Nanobody mutants against bacterial iron(II) transport protein A

Target, iron(II) transport protein A: MREVLPLDKLDEGEKGKVVDIVGGKGFRMRLVQLGIIPGVEVKIAKSAVLGCPLMVEVNNARIALGRGVASRIWVEKIE

Starting nanobody, numbered sequentially like the target: DVQLQASGGGSVQAGGSLRLSCVASQNISSFQAMGWYRQVPGSQRERVALIVSLTLLYAGSVEGRFTISRDNAKNSIYLQMNNLKPEDSAVYYCRAYGPSDYWGQGTQVTVSS

Co-folded model of the target and the binder:
């Protein structure tokens, strides 16, 4: 059974497919503008450490996400 | 400290229905996700149904037969289980996430053929 969890709980190199985003309309729209929408694959390129942002790959682009933002993006782990 | 109390399990013949309830000790609108998982002895706990924000997720084996719902006024989630099959027999656990991960006590569901 595939695990469903917040994006910030994935380890470096792991991938997930976005299930939903927990937040208000403005928060969700900002993520949509970054290409983060349900069904999109996201890969952890670099884990957040010591207040550094989490680096993720979405649609062949690297995006920096704060851990608080990433914790509201729920994904189904794929590998 | 969040407490989740699951209930509604029992024995039923195949084709029957059961409704599980899970009551939280605090306002469930504060959780990011809530849902139902099940486990048979010797296997890993598996997702049955999950609410994440506005999205409802079901395991393929239960889709069309089970319905998860939430009642914020009663701090509860429910699992309506229809057309039960022997393979649905398991201990069912309620889960709530946000910011910590909480699990309720299990409630046994037994479906006889």
């Amino acid at each position: 059974m595939r695990e469903v969890l917040p994006l910030d709980k994935l380890d470096e190199g792991e991938k997930g497919k976005v299930v939903d985003i927990v937040g208000g309309k403005g928060f969700r729209m900002r993520l949509v503008q970054l290409g983060i929408i349900p069904g999109v694959e996201v890969k952890i390129a670099k884990s957040a450490v010591l207040g550094c942002p989490l680096m993720v790959e979405v649609n062949n682009a690297r995006i920096a996400l704060g851990r608080g933002v990433a914790s509201r993006i729920w994904v189904e782990k794929i590998e | 400290d969040v407490q989740l109390q699951a209930s509604g399990g029992g024995s039923v013949q195949a084709g029957g229905s059961l409704r599980l309830s899970c009551v939280a000790s605090q306002n469930i609108s504060s959780f990011q996700a809530m849902g139902w998982y099940r486990q048979v002895p010797g296997s890993q706990r598996e997702r049955v149904a999950l609410i994440v924000s506005l999205t409802l997720l079901y395991a393929g084996s239960v889709e069309g037969r089970f319905t998860i719902s939430r009642d914020n006024a009663k701090n509860s989630i429910y699992l309506q289980m229809n057309n039960l099959k022997p393979e649905d027999s398991a201990v069912y656990y309620c889960r709530a996430y946000g910011p910590s991960d909480y699990w309720g006590q299990g409630t046994q569901v037994t479906v006889s053929s």

All structures and binding outcomes here were computed, and none was measured.

Mutant 1. The Q32L variant's predicted binding fell far short of the starting template's. In CDR1, Gln32 had rested against target Val22 and Trp74 and hydrogen-bonded to Trp74. Leucine cannot make that bond, a possible reason why the mutant could not be placed reliably on the target.

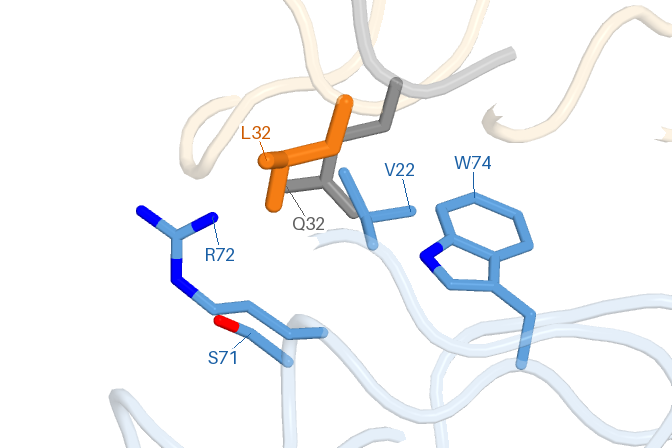
Q32L near target Val22 and Trp74, with the old side chain gray, the new one orange and target residues blue. Here and below, any dashes link polar atoms that lie close in one sampled model; the description keeps to bonds found in a majority of the models.

Mutant 2. V52T appeared highly detrimental to predicted binding. Val52 in CDR2 had lain against target Trp74, whereas the threonine mutant had no dependable pose. Threonine swaps a methyl for a hydroxyl with little change in shape, which suggested that this contact needed a nonpolar surface.

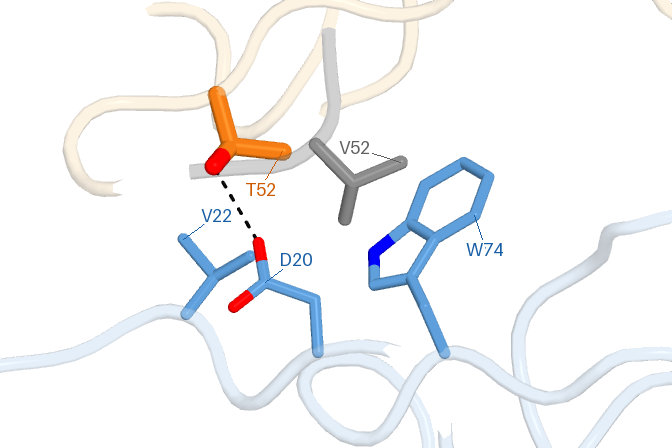
V52T near target Asp20, Val22 and Trp74.

Mutant 3. With V52Q, modelled binding went down sharply, and the complex was again uncertain. A longer, polar side chain was probably a poor substitute for compact valine against the ring of target Trp74.

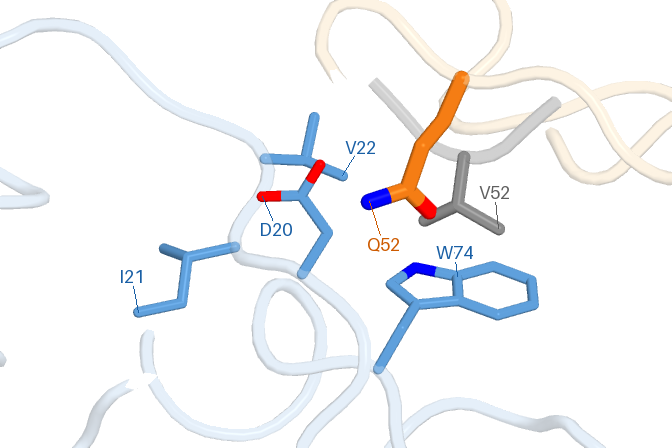
V52Q, laid onto the earlier design's pose, near target Asp20, Val22 and Trp74.

Mutant 4. Under T55I, predicted affinity moved far downward. Thr55 in CDR2 had contacted target Val19 and Asp20 and hydrogen-bonded to Asp20. Isoleucine keeps the branching but lacks the hydroxyl, and no trustworthy pose emerged, so the polar bond probably mattered.

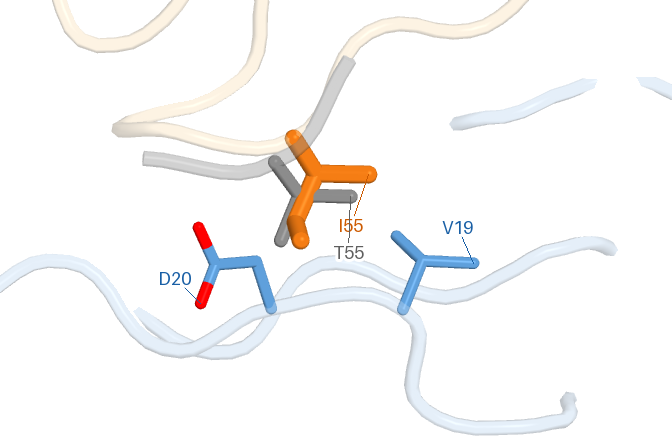
T55I near target Val19 and Asp20.

Mutant 5. The Q32N variant underperformed the template in predicted binding, and its placement was unresolved. Asparagine keeps the amide but is one carbon shorter, so it may have lacked the reach that let Gln32 touch target Val22 and bond to Trp74.

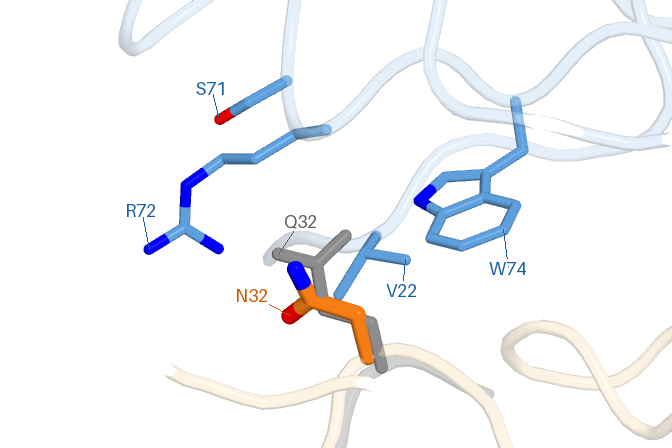
Q32N near target Val22 and Trp74.

Mutant 6. L54R appeared beneficial to predicted binding and became the template. Leu54 in CDR2 had made a backbone hydrogen bond to target Asp20, while Arg54 only grazed that residue. The contacts did not explain the gain, though a positive charge near the aspartate may have helped.

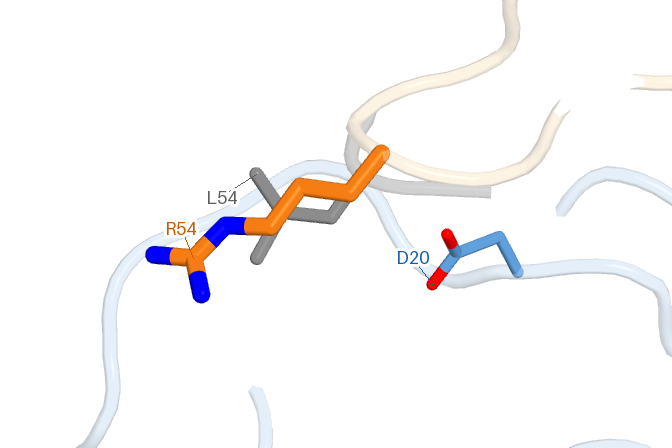
L54R near target Asp20.

Mutant 7. With L57A+Y97E, computed binding went down. In CDR2, Leu57 had covered target Val4 and Val19, but Ala57 merely brushed Met1. In CDR3, Tyr97 had touched target Pro6 and Trp74, and Glu97 kept only Trp74. Binder Arg47 also shifted its hydrogen bond from the backbone of target Arg2 to that of Val4. Both changes removed nonpolar contact, so either could have been responsible.

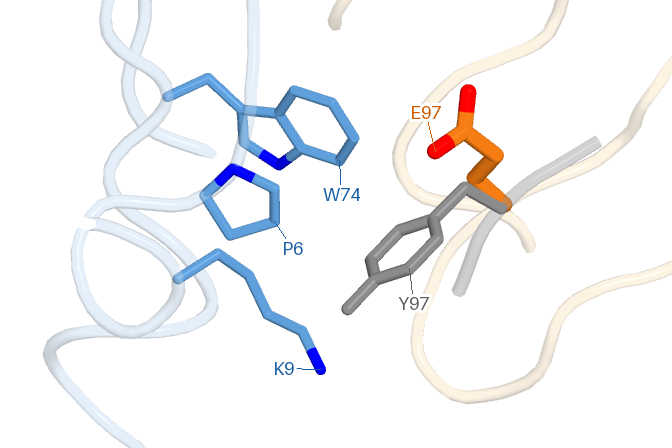
Y97E near target Pro6, Lys9 and Trp74.

Mutant 8. Under L50V+T55G, expected affinity dropped steeply, and no reliable complex was found. Leu50 in CDR2 had leaned on target Val4, which the shorter valine might not reach. Glycine removed the Thr55 side chain that had met target Val19 and Asp20. The two effects could not be separated.

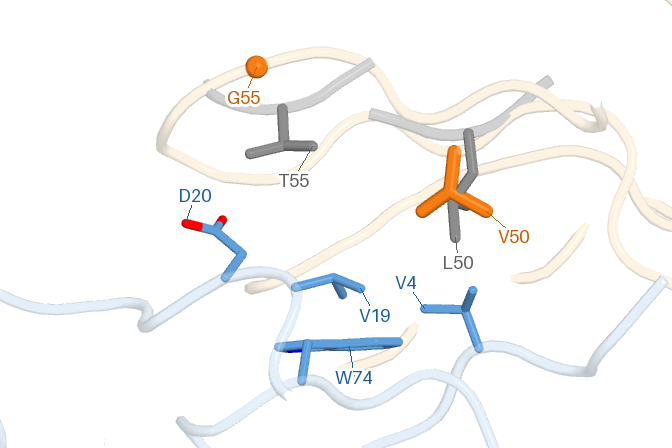
L50V+T55G near target Val4, Val19 and Asp20.

Mutant 9. The S53D+L57A variant's predicted binding lagged far behind the template's, with no settled pose. Ser53 in CDR2 had sat against target Asp20, where another carboxylate could be repelled. Alanine also removed most of the side chain with which Leu57 had covered target Val4 and Val19.

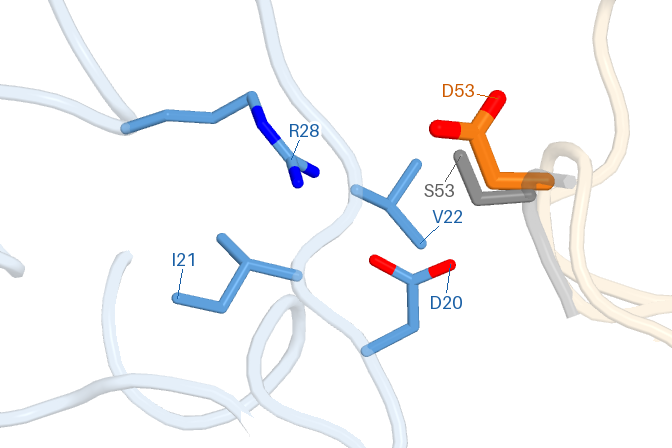
S53D, laid onto the earlier design's pose, near target Asp20, Val22 and Arg28.

Mutant 10. T55D+Y97N appeared very damaging to modelled binding, and the binder's position was uncertain. Aspartate put a negative charge where Thr55 had bonded to target Asp20. Asparagine removed the ring that Tyr97 had laid against target Pro6 and Trp74. Either was a plausible cause.

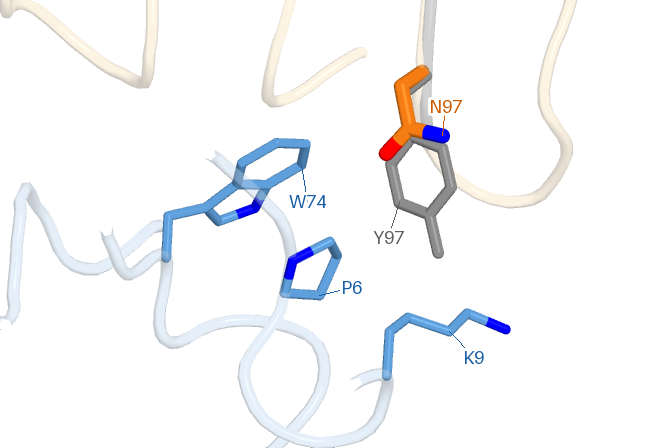
Y97N, laid onto the earlier design's pose, near target Pro6, Lys9 and Trp74.

Mutant 11. With V52I+R54L, predicted binding went down. Ile52 kept the contact with target Trp74 and added Asp20, while binder Ser53 lost touch with Asp20. Leu54 regained its backbone hydrogen bond to that aspartate. Undoing the change from mutant 6 could account for the decline, so isoleucine's own effect remained unknown.

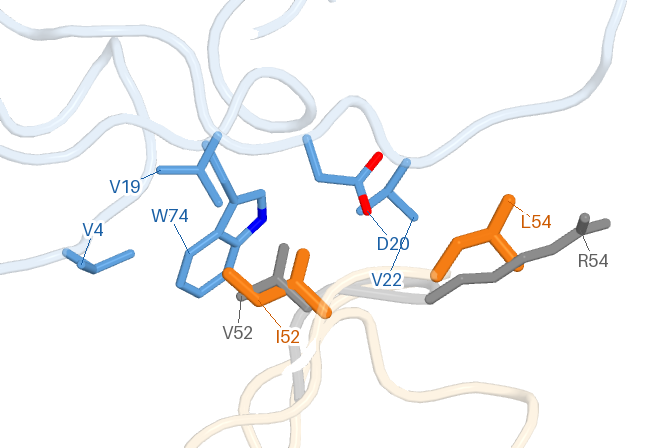
V52I+R54L near target Val19, Asp20 and Trp74.

Mutant 12. Under V52M+A59N, computed affinity moved far downward, and no credible pose remained. Methionine is nonpolar but longer and more flexible than valine, and may have fitted poorly beside target Trp74. Ala59 in CDR2 had made no lasting target contact, making position 52 the likelier cause, though this was not isolated.

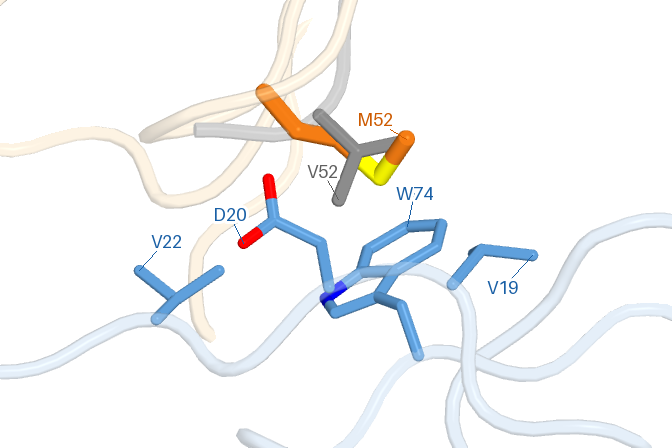
V52M near target Val19, Asp20, Val22 and Trp74.

Mutant 13. The S53D variant underperformed the template in predicted binding. Where serine had simply touched target Asp20, Asp53 reached Val22 but brought its negative charge close to Asp20, suggesting repulsion. The loss was smaller than in mutant 9, implying that L57A had added to the damage there.

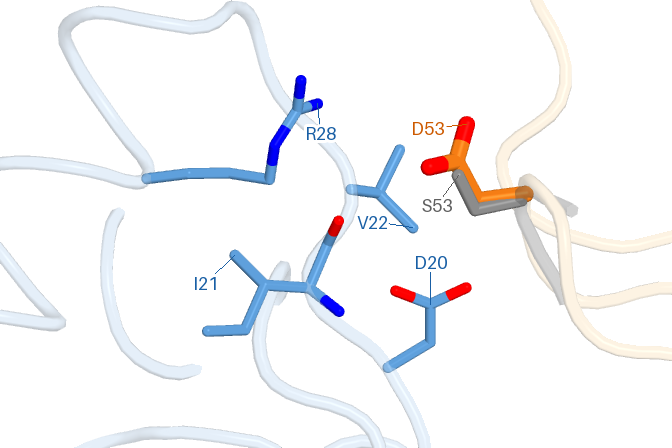
S53D near target Asp20, Val22 and Arg28.

Mutant 14. S53G+G98A appeared beneficial to predicted binding, and both changes entered the template. Gly53 only skimmed target Asp20 and Val22, and CDR3 position 98 had no persistent target contact before or after. Elsewhere, framework Arg47 traded contact with target Met1 for contact with Val4 and a salt bridge to Glu76. Binder Arg95 gained a hydrogen bond to the backbone of target Val4. Altered loop flexibility may have reseated the binder, but neither change could be credited alone.

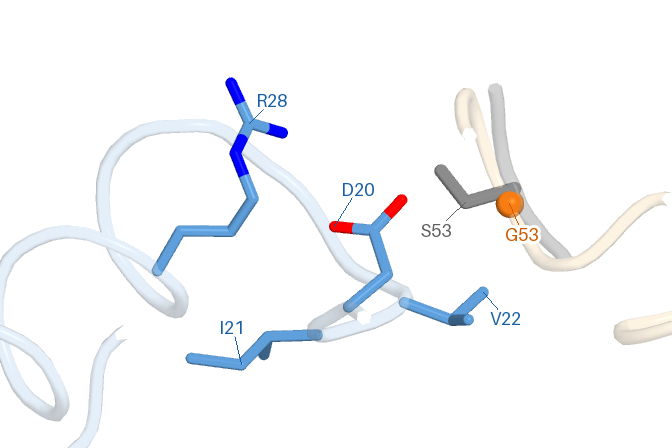
S53G near target Asp20, Val22 and Arg28.

Mutant 15. With L56I+S100R, modelled binding went up, and this pair was also carried into the template. Neither position 56 in CDR2 nor position 100 in CDR3 touched the target consistently, before or after. The contacts therefore left the gain unexplained.

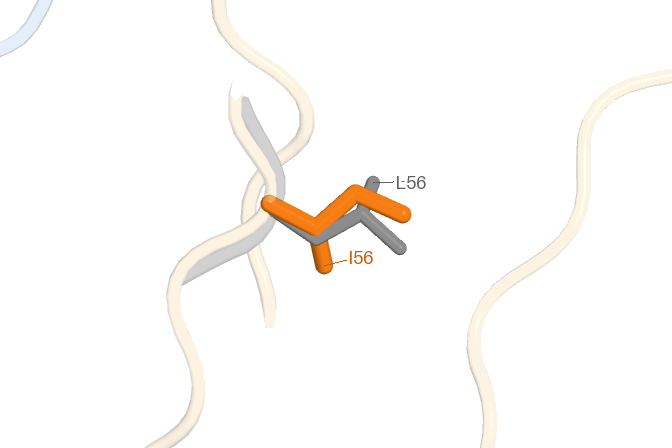
L56I, with no target residue close enough to be drawn.

Mutant 16. Under L50N, predicted affinity fell a long way. Asn50 still met target Val4, as leucine had, and binder Val52 gained a contact with target Val19. A polar amide against a valine probably paid the cost of shedding water with little in return.

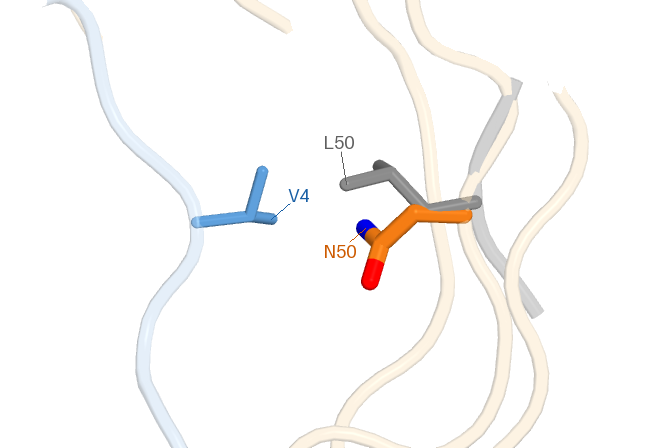
L50N near target Val4.

Mutant 17. The L50W+T55H variant's expected binding was far below the template's. Trp50 still touched target Val4. His55 kept threonine's contacts with target Val19 and Asp20 and one hydrogen bond to Asp20, but lost a backbone bond that Thr55 made in this template. Binder Val52 picked up target Val19, yet Tyr37, Arg47 and Arg95 lost their links to target Met1, Glu76 and the Val4 backbone, respectively. The two bulkier side chains, singly or together, may have shifted the binder.

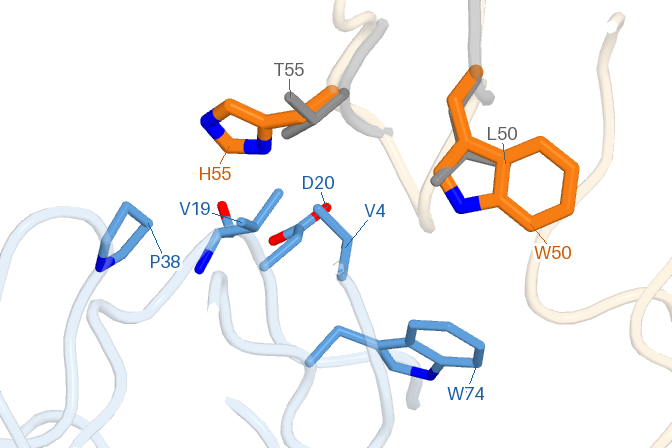
L50W+T55H near target Val4, Val19, Asp20 and Trp74.

Mutant 18. A33F appeared strongly detrimental to predicted binding. Ala33 in CDR1 had touched target Trp74, and Phe33 reached both Trp74 and Val4. Binder Val52 gained target Val19, but Leu57 lost Val4. The ring seemed to crowd a space already suited to alanine.

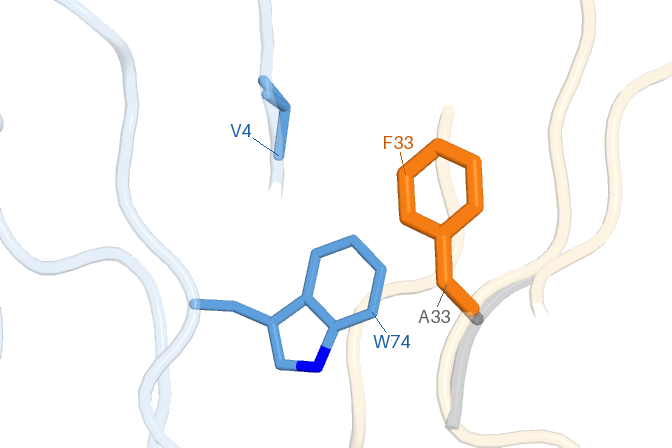
A33F near target Val4 and Trp74.

The best design was mutant 15, carrying S53G+L54R+L56I+G98A+S100R. It was predicted to bind far better than the starting nanobody, with a confidently modelled interface.

Final sequence: DVQLQASGGGSVQAGGSLRLSCVASQNISSFQAMGWYRQVPGSQRERVALIVGRTILYAGSVEGRFTISRDNAKNSIYLQMNNLKPEDSAVYYCRAYAPRDYWGQGTQVTVSS

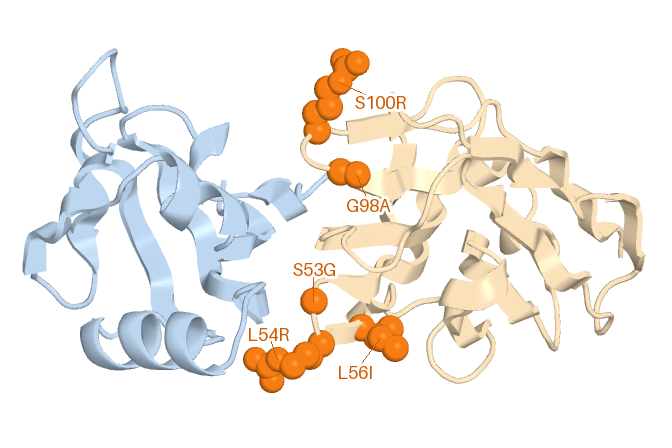
The whole final complex, with the target pale blue, the binder pale orange and side chains that differ from the start as orange spheres.

The predictions favored a binder that covered the target's strand residues Val4, Pro6, Val19 and Trp74 with closely fitted side chains. Around target Trp74, these were a full-length amide at binder Gln32, small nonpolar groups at Ala33 and Val52, and the ring of Tyr97, which also met Pro6. Binder Leu50 and Leu57 supplied medium-sized nonpolar cover for target Val4, with Leu57 extending to Val19. The cases for Leu57 and Tyr97 rested on paired changes.

At target Asp20, the predictions favored the hydrogen-bonding Thr55 and the positive Arg54. In the final model, Arg54 formed a salt bridge and a backbone hydrogen bond with Asp20, although it also lay against the like-charged target Arg28. Binder Arg47 paired with target Glu76, and Gln44, Arg47 and Arg95 bonded to the target's N-terminal backbone, with Tyr37 against Met1. These supporting residues were never varied, and Gly53, Ile56, Ala98 and Arg100 were favored only in pairs.

The predictions argued against negative charge beside target Asp20, polar side chains at binder positions 50 and 52, a bulky ring at 33, and replacing Gln32 or Thr55. Extra contacts alone did not ensure better predicted binding.